# Designing a minibinder against a SnoaL-like protein

The surface covered here consists of one helix, a neighbouring strand and a nearby loop on a SnoaL-like protein from Solirubrobacter. It mixes charged and polar side chains with small or nonpolar ones. The binder is a helical miniprotein of 89 residues.

Target sequence, possibly one domain of the full protein: MTNDRVAVATLIARLYELLDEQRFDELDSVYADDAVLRFPNGELRGLTEVTAKARARAEQYPRMQHLNTDLRVEVDGDRAHGRSNHLAIHFEASGKRYDAGLVHHFEAARTAVGWRLVRVTGDLVWST

Starting binder: GEEELKRLQKQVQENNEEVMALGREYIARYKANKAKATEEEKAEYKRLKEDEKDVLVAAFKLNLTEEQLREIIERQERLRKRLKEALKR

Co-folded model of the target and the binder:
């Protein structure tokens, strides 16, 4: 068993692995049922809305890659906070790109089945 | 031009938030009454949930044209009306 900081960092890495590999039916392994995502174009509440957004990206951009760097995680009991630089790379079927650089903030909570993300906020820094 | 595109994007975002709020309310009501749901009510729930999913997927796409945004707005308005009708019962 890794320590809590490593467990939360692994959870965050798994999120983007699932998104990049389009494993949307496994998103409940990283998100709480009532997770809240806040990004420049709106707020999403719960797995239904979060999964719909992920599927929309995959329909629009068949190839994607999400990179997190400079991840910092602090654990306080059954809660954790993370912050990363985030680079989202998207290719349309035509090969045209759309890229965005953001700062992501994560909140995680320990549940009966392990750590889950309860909040993700993205603050846009740049996009193409 | 650019001003009209931003206006349509904002409208889609606002409509999407309203549709999502109504959808959450409808789902909560259905779940609270699931044990008593008729087969017709279960089928209606499935159709509405699928339609909501399709509208949300469309509304979440990036870099949409003005034409695409206008089409989404029409779909959002129809879904909003259906959700409000379902919630009135």
């Amino acid at each position: 068993m890794t320590n809590d900081r490593v467990a939360v960092a692994t959870l965050i890495a798994r999120l983007y692995e699932l998104l990049d590999e389009q494993r949307f039916d496994e998103l409940d392994s990283v998100y709480a049922d009532d997770a809240v995502l806040r990004f420049p174009n709106g707020e999403l509440r719960g797995l239904t809305e979060v999964t719909a957004k992920a599927r929309a990206r995959a329909e629009q951009y068949p190839r994607m890659q999400h990179l997190n760097t400079d991840l910092r995680v602090e654990v306080d009991g059954d809660r954790a906070h993370g912050r990363s630089n985030h680079l989202a790379i998207h290719f349309e079927a035509s090969g045209k790109r759309y890229d965005a650089g953001l700062v992501h903030h994560f909140e995680a909570a320990r549940t009966a089945v392990g750590w889950r993300l309860v909040r993700v906020t993205g603050d846009l820094v740049w996009s193409t | 031009g650019e001003e009209e595109l931003k206006r349509l994007q904002k409208q889609v975002q606002e409509n999407n938030e309203e549709v999502m709020a109504l959808g959450r309310e409808y789902i909560a009501r259905y779940k609270a009454n699931k044990a008593k749901a008729t087969e017709e009510e279960k089928a209606e729930y499935k159709r509405l949930k699928e339609d909501e999913k399709d509208v949300l997927v469309a509304a979440f796409k990036l870099n949409l044209t003005e034409e695409q945004l206008r089409e989404i707005i029409e779909r959002q308005e129809r879904l909003r009306k259906r959700l409000k009708e379902a919630l009135k019962r």

All structures and outcomes come from computation, and none has been confirmed by experiment. Each step edits the reference, meaning the best design so far, and is compared with it. The first reference is the starting binder, which has no reliably predicted position on the target.

## 1. Met20Arg

With Met20Arg, in the binder's first helix, the design is predicted to bind better. It now docks in a defined way, with Arg20 forming a salt bridge to the target's Glu49 and a hydrogen bond to the backbone of Glu43. Methionine lacks arginine's charged, hydrogen-donating tip, which plausibly helps locate the binder. This design becomes the reference.

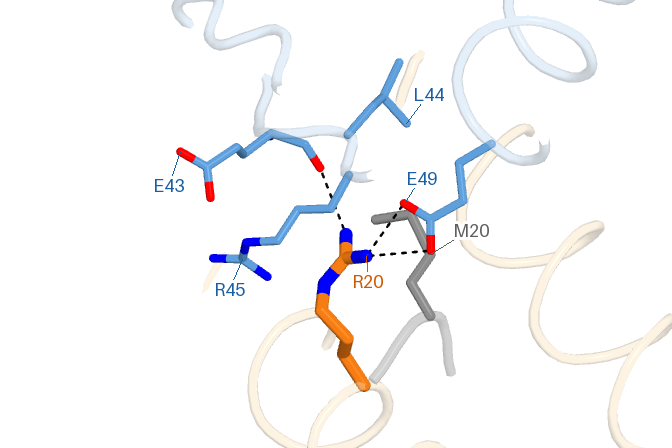
Met20Arg, with the old side chain gray, the new one orange, and the target's Glu43, Leu44, Arg45 and Glu49 blue. In every panel, a dashed line is a polar contact in that particular model; the text counts only contacts that most of the models share.

## 2. Arg20Ile

Arg20Ile is expected to give a much weaker binder. The links to the target's Glu43 and Glu49 are gone, and docking becomes uncertain again. Short, branched and nonpolar, isoleucine seems poorly suited to reaching these polar partners. Arg20 stays.

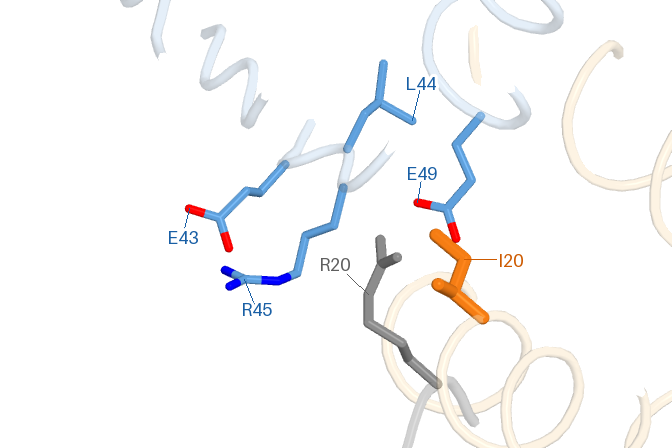
Arg20Ile beside target residues Glu43, Arg45 and Glu49.

## 3. Asn63Ile

Predicted binding is greatly reduced by Asn63Ile, in the loop after the binder's second helix. Asn63 hydrogen-bonds to the target's Tyr61 and rests against Tyr98, whereas the variant has no dependable placement. Losing the polar amide may matter, as may asparagine's ease in adopting loop conformations. The edit is dropped.

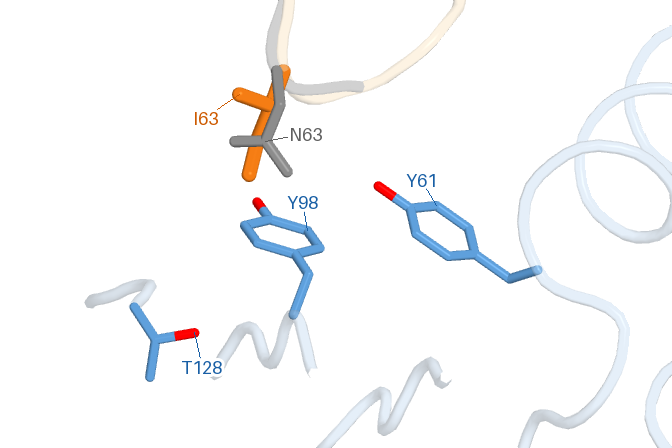
Asn63Ile with the target's Tyr61 and Tyr98.

## 4. Glu17Ser

Glu17Ser, in the first helix, leaves predicted binding about the same. Neither side chain makes a lasting contact with the target. The binder's Arg20 loses its hydrogen bond to the target's Glu43 backbone at no evident cost, suggesting that this bond is dispensable. The reference keeps Glu17.

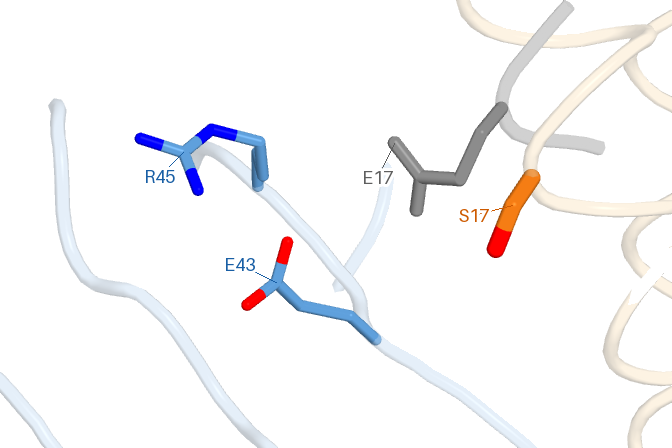
Glu17Ser near Glu43 and Arg45 of the target.

## 5. Gln13Thr

The Gln13Thr variant is predicted to bind worse. From the first helix, Gln13 hydrogen-bonds to the backbone of the target's Pro40; with threonine, the binder's position is unresolved. Threonine may be too short to make that bond, and it is also less favorable in a helix. Gln13 is retained.

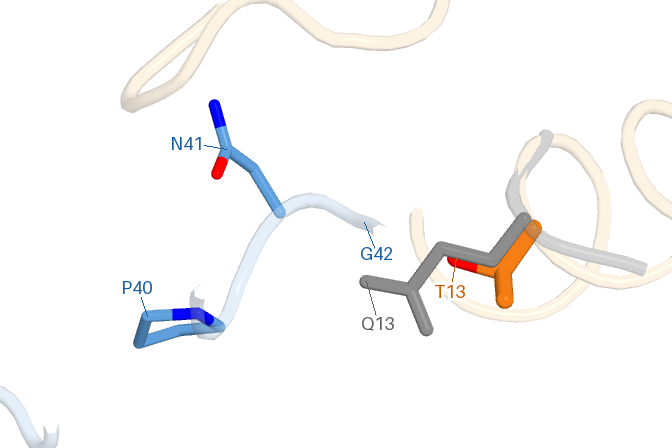
Gln13Thr, overlaid on the earlier pose, near the target's Pro40, Asn41 and Gly42.

## 6. Glu17Asp

With Glu17Asp, predicted binding is essentially unchanged. Aspartate keeps the charge on a shorter side chain and, like glutamate, finds no steady partner. The bond from the binder's Arg20 to the target's Glu43 again disappears. Position 17 appears tolerant, and the reference stands.

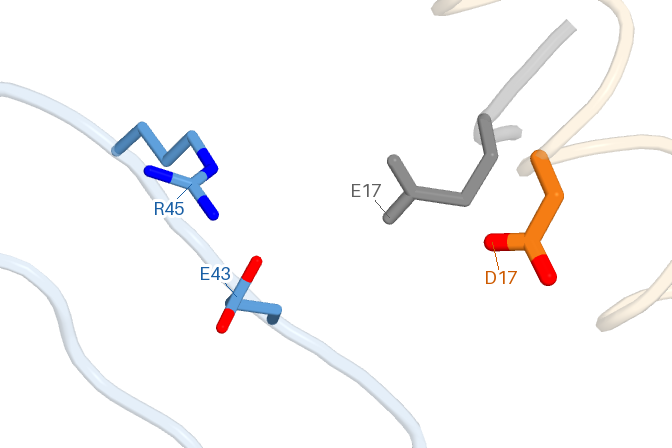
Glu17Asp alongside the target's Glu43 and Arg45.

## 7. Phe60Ile and Asn63Ile

Together, Phe60Ile and Asn63Ile are expected to make a far weaker binder. In the reference, Phe60 on the second helix lies against the target's Asn41 through Leu44 and Lys53, while its backbone hydrogen-bonds to Asn41 and Arg57. Asn63 meets the target's Tyr61 and Tyr98. The variant has no trustworthy docking, but Asn63Ile does that alone, so Phe60Ile cannot be judged. Neither edit is kept.

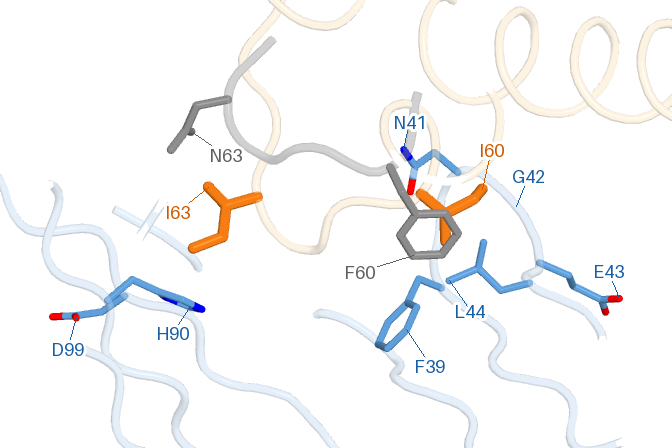
Phe60Ile and Asn63Ile, with target residues including Asn41, Gly42, Glu43 and Leu44.

## 8. Arg20Tyr

Arg20Tyr is predicted to bind about as well as the reference. Tyrosine gives up the bonds to the target's Glu43 and Glu49 and leans on Arg45 instead, while the binder's Lys53 gains contact with Glu49. An aromatic ring against arginine is a common pairing and may compensate, so a positive charge is not the only option here. Arg20 remains.

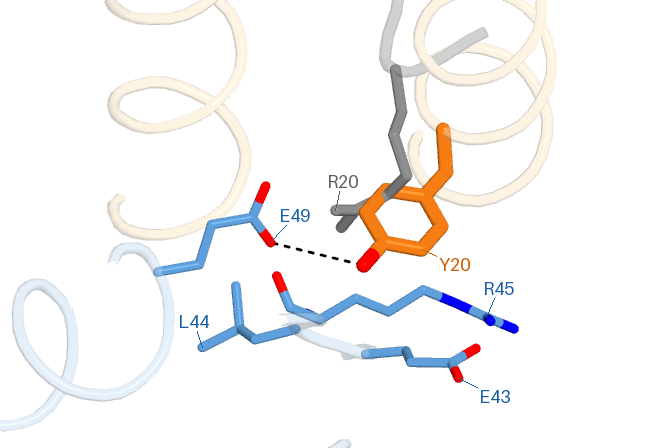
Arg20Tyr among the target's Glu43, Arg45 and Glu49.

## 9. Asp51Leu

Asp51Leu, in the second helix, is predicted to bind much better. Neither residue touches the target consistently, so contacts do not explain the gain. Leucine favors helices far more than aspartate does and may steady the binder's own fold, though this is only an inference. The variant becomes the reference.

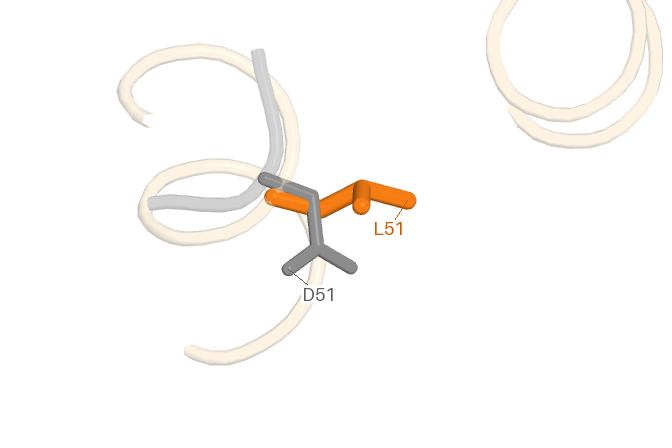
Asp51Leu, with the old binder overlaid on the new pose and no target residue close enough to draw.

## 10. Lys61Asp

Reversing a loop charge with Lys61Asp sharply reduces predicted binding. Lys61 lies against the target's Glu59 and forms a salt bridge with it. Asp61 instead pairs with Arg57 and hydrogen-bonds to Gln60 and, through its backbone, Asn41.

The binder shifts: its Arg24 loses the target's Arg45 and Glu49, and its Arg20 comes close to the like-charged Arg45. Even with a new bridge from the binder's Glu17 to Arg45, the added bonds apparently cannot repay those changes. Lys61 stays.

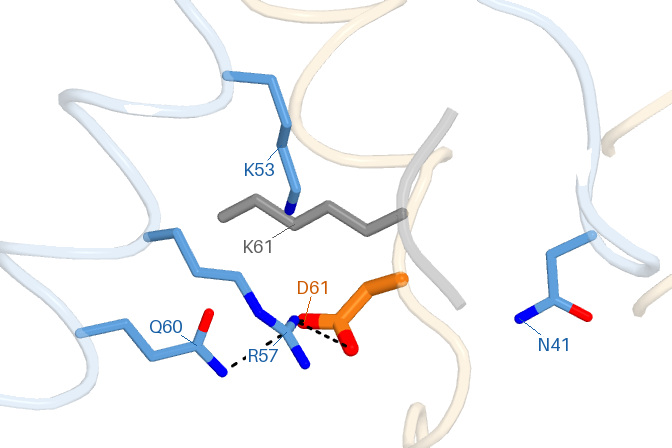
Lys61Asp, with the old binder overlaid on the new pose, near the target's Asn41, Arg57 and Gln60.

## 11. Leu62Gly

Predicted binding holds about level with Leu62Gly. Leu62, in the loop, rests on the target's Gln60, which glycine only grazes. Elsewhere, the binder's Lys31 gains packing against the target's Asp33, and Lys61 against Ala56. Leucine's contact seems minor or easily replaced. The edit is not adopted.

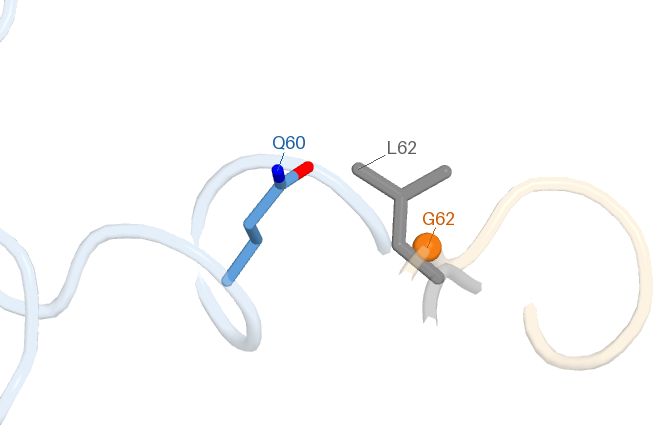
Leu62Gly next to the target's Gln60.

## 12. Arg24Tyr

Arg24Tyr, in the first helix, makes no clear difference to predicted binding. Arg24 lies along the target's Arg45 and salt-bridges to Glu49, while Tyr24 hydrogen-bonds to Arg45. The binder moves, losing packing on Glu49 from Arg20 and Leu56, plus the bridge from Lys31 to the target's Asp33. New contacts, from the binder's Arg20, Lys53 and Val57 to the target's Arg45, Glu49 and Lys53 respectively, may offset this. The reference keeps Arg24.

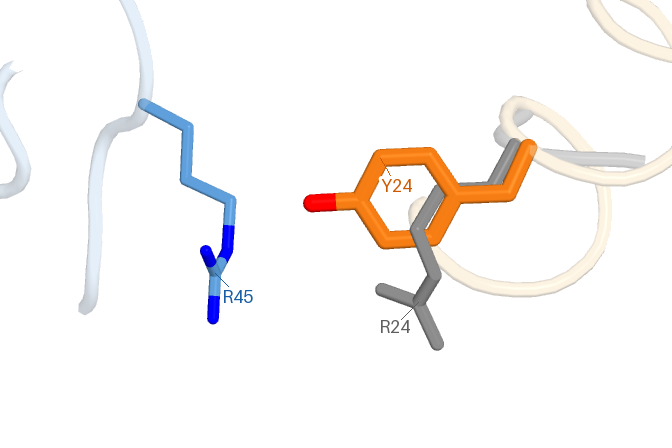
Arg24Tyr, with the old binder overlaid on the new pose, beside the target's Arg45.

## 13. Lys31Arg and Leu56Tyr

The design carrying Lys31Arg and Leu56Tyr is predicted to bind much worse. In the first helix, Lys31 salt-bridges to the target's Asp33, but Arg31 has no steady partner despite its matching charge. In the second, Leu56 sits on the target's Glu49 and Ala52, whereas Tyr56 touches Leu44 and Glu49. The binder's Leu62 also gains contact with the target's Arg57. The lost bridge, the bulkier ring or both could be responsible. Both edits are discarded.

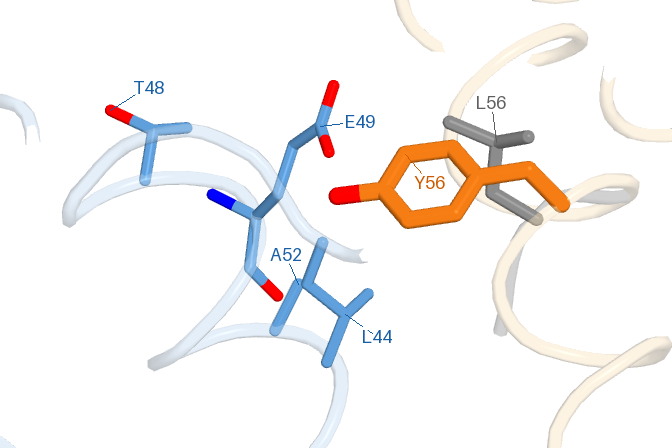
Leu56Tyr, with the old binder overlaid on the new pose, among the target's Leu44, Glu49 and Ala52.

## 14. Glu52Pro and Phe60Tyr

Combining Glu52Pro with Phe60Tyr gives what is expected to be a much weaker binder. In the reference, Glu52 only brushes the target's Thr48, and Phe60 now nestles against the target's Leu44, Ala52 and Lys53. The variant cannot be placed reliably. Proline may disrupt the second helix, and tyrosine's hydroxyl may fit poorly in a packed site, but the effects cannot be separated. The reference is unchanged.

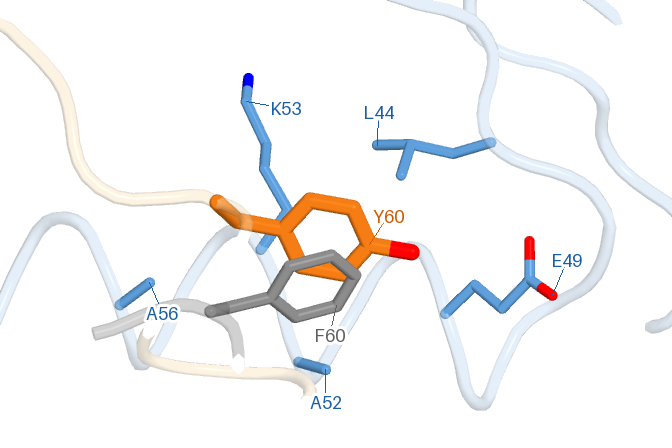
Phe60Tyr with the target's Leu44, Ala52 and Lys53.

## 15. Arg20Met

Restoring methionine with Arg20Met greatly reduces predicted binding. Met20 touches the target's Glu43 but lacks arginine's hydrogen bond there and its packing and salt bridge with Glu49. The binder slides, gaining contacts with the target's Arg38, Asn41 and Gly42 while losing links to Asp33, Ala52 and Arg55. Arginine thus appears to help hold the whole binder in register, and it stays.

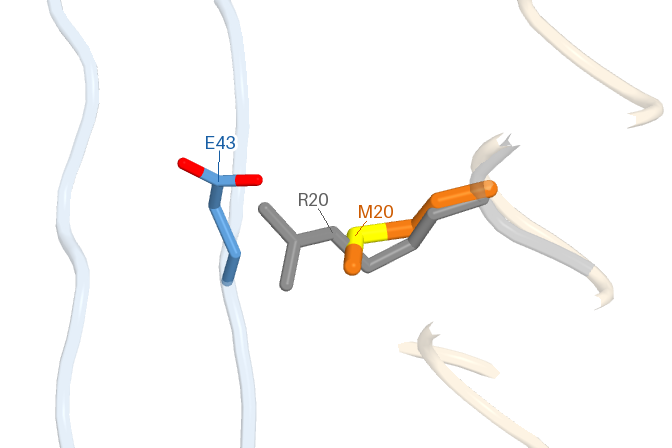
Arg20Met, with the old binder overlaid on the new pose, next to the target's Glu43.

## 16. Leu62Phe

Leu62Phe is predicted to bind far worse. Leucine's contact with the target's Gln60 gives way to a model with no settled docking. Since glycine is tolerated here, the likelier problem is accommodating a large, rigid ring, rather than losing leucine. The edit is dropped.

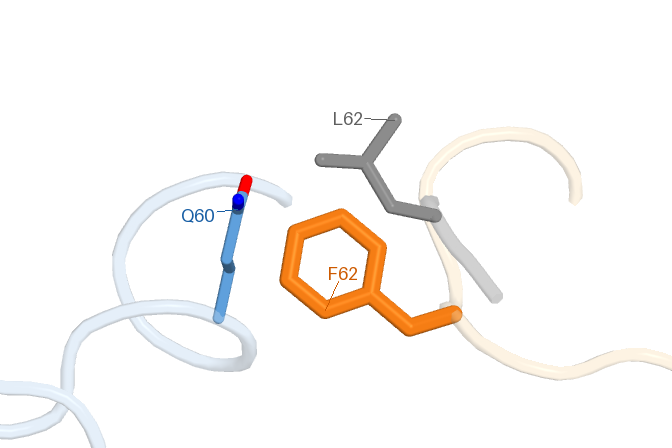
Leu62Phe, overlaid on the earlier pose, by the target's Gln60.

## 17. Lys53Ile and Val57Thr

Predicted binding is improved by Lys53Ile and Val57Thr, both in the second helix. The binder's Lys53 touches only the target's Ala52, while Ile53 spreads across Thr48, Thr51, Ala52 and Arg55. Thr57 keeps valine's packing on the target's Arg55 and Ala56, and its contact with Ala52 becomes a hydrogen bond to that residue's backbone. Broader nonpolar packing and a well-placed hydroxyl could each contribute. Both edits enter the reference.

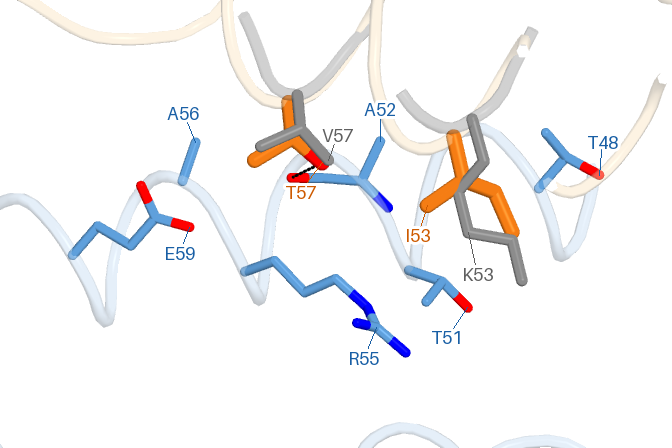
Lys53Ile and Val57Thr facing the target's Thr48, Thr51, Ala52, Arg55 and Ala56.

## 18. Arg20Met and Thr57Val

With Arg20Met and Thr57Val, the design is expected to be a weaker binder. Met20 still touches the target's Glu49 but forms neither the salt bridge nor the bond to Glu43. Val57 rests on the target's Ala52, Arg55 and Ala56 without threonine's hydrogen bond. Arg20Met is already unfavorable alone, so this does not establish the value of Thr57. Neither edit is carried forward.

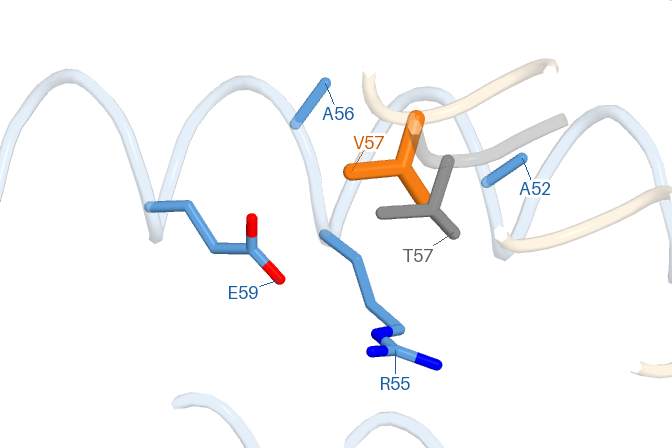
Thr57Val against the target's Ala52, Arg55 and Ala56.

## 19. Glu52Ile and Leu62Lys

The pair Glu52Ile and Leu62Lys is predicted to bind better. Ile52 lies against the target's Thr48, as glutamate does in the reference, and Lys62 keeps leucine's contact with Gln60. The binder's Thr57 adds packing on the target's Ala52. With so little change in partners, the contacts offer only a partial explanation. Isoleucine may suit threonine's methyl group and flexible lysine a polar edge, but neither is tested alone. Both are kept.

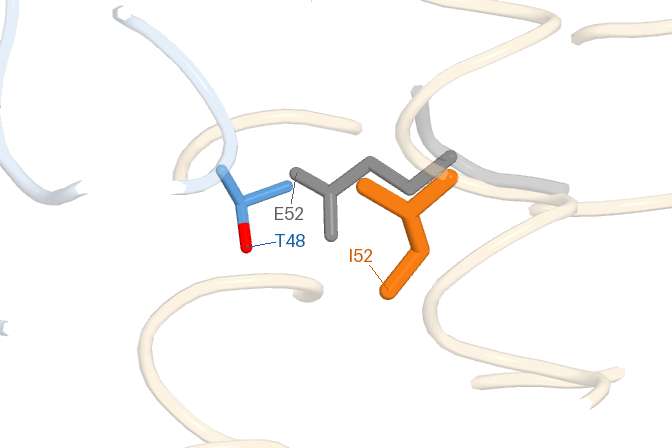
Glu52Ile beside the target's Thr48.

## What this target wants

The design from step 19 is the best overall. It carries Met20Arg, Asp51Leu, Glu52Ile, Lys53Ile, Val57Thr and Leu62Lys, has a confidently modelled interface, and is predicted to bind much better than the start.

Final binder: GEEELKRLQKQVQENNEEVRALGREYIARYKANKAKATEEEKAEYKRLKELIIDVLTAAFKKNLTEEQLREIIERQERLRKRLKEALKR

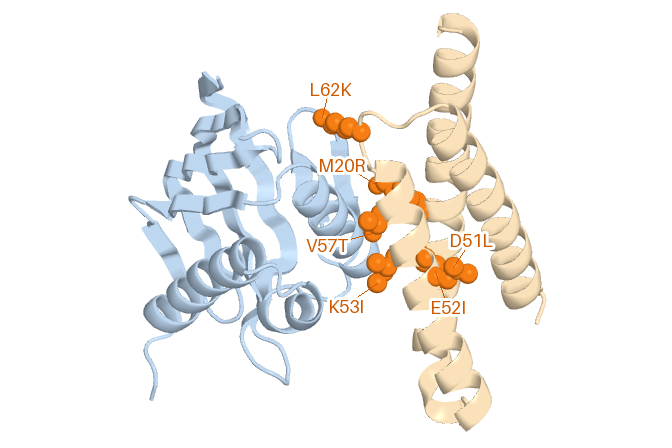
The final complex, with the target pale blue, the binder pale orange, and side chains that differ from the start as orange spheres.

On the binder's first helix, the predictions favor long side chains with polar ends: Arg20 and Arg24 both pair with the target's Glu49, and tyrosine is a comparable substitute at either position. The binder's Lys31 and Lys61 meet the target's Asp33 and Glu59, adding salt bridges on either flank.

Between them, the favored design offers mostly nonpolar packing. Binder residues Ile27, Ile52, Ile53, Leu56 and Phe60 cover the target's helix around Thr48 and Ala52, with Phe60 also reaching Leu44, while Thr57 hydrogen-bonds to the Ala52 backbone. The support for the isoleucines at 52 and 53, Thr57 and Lys62 comes from paired edits. Leu51 is strongly favored despite making no steady target contact.

The predictions argue against methionine or isoleucine at binder position 20, aspartate at 61 and phenylalanine at 62. They also disfavor threonine at 13 and isoleucine at 63, although both were tried on an earlier reference and neither position contacts the target in the final model. Lys31Arg with Leu56Tyr, and Glu52Pro with Phe60Tyr, are disfavored as pairs.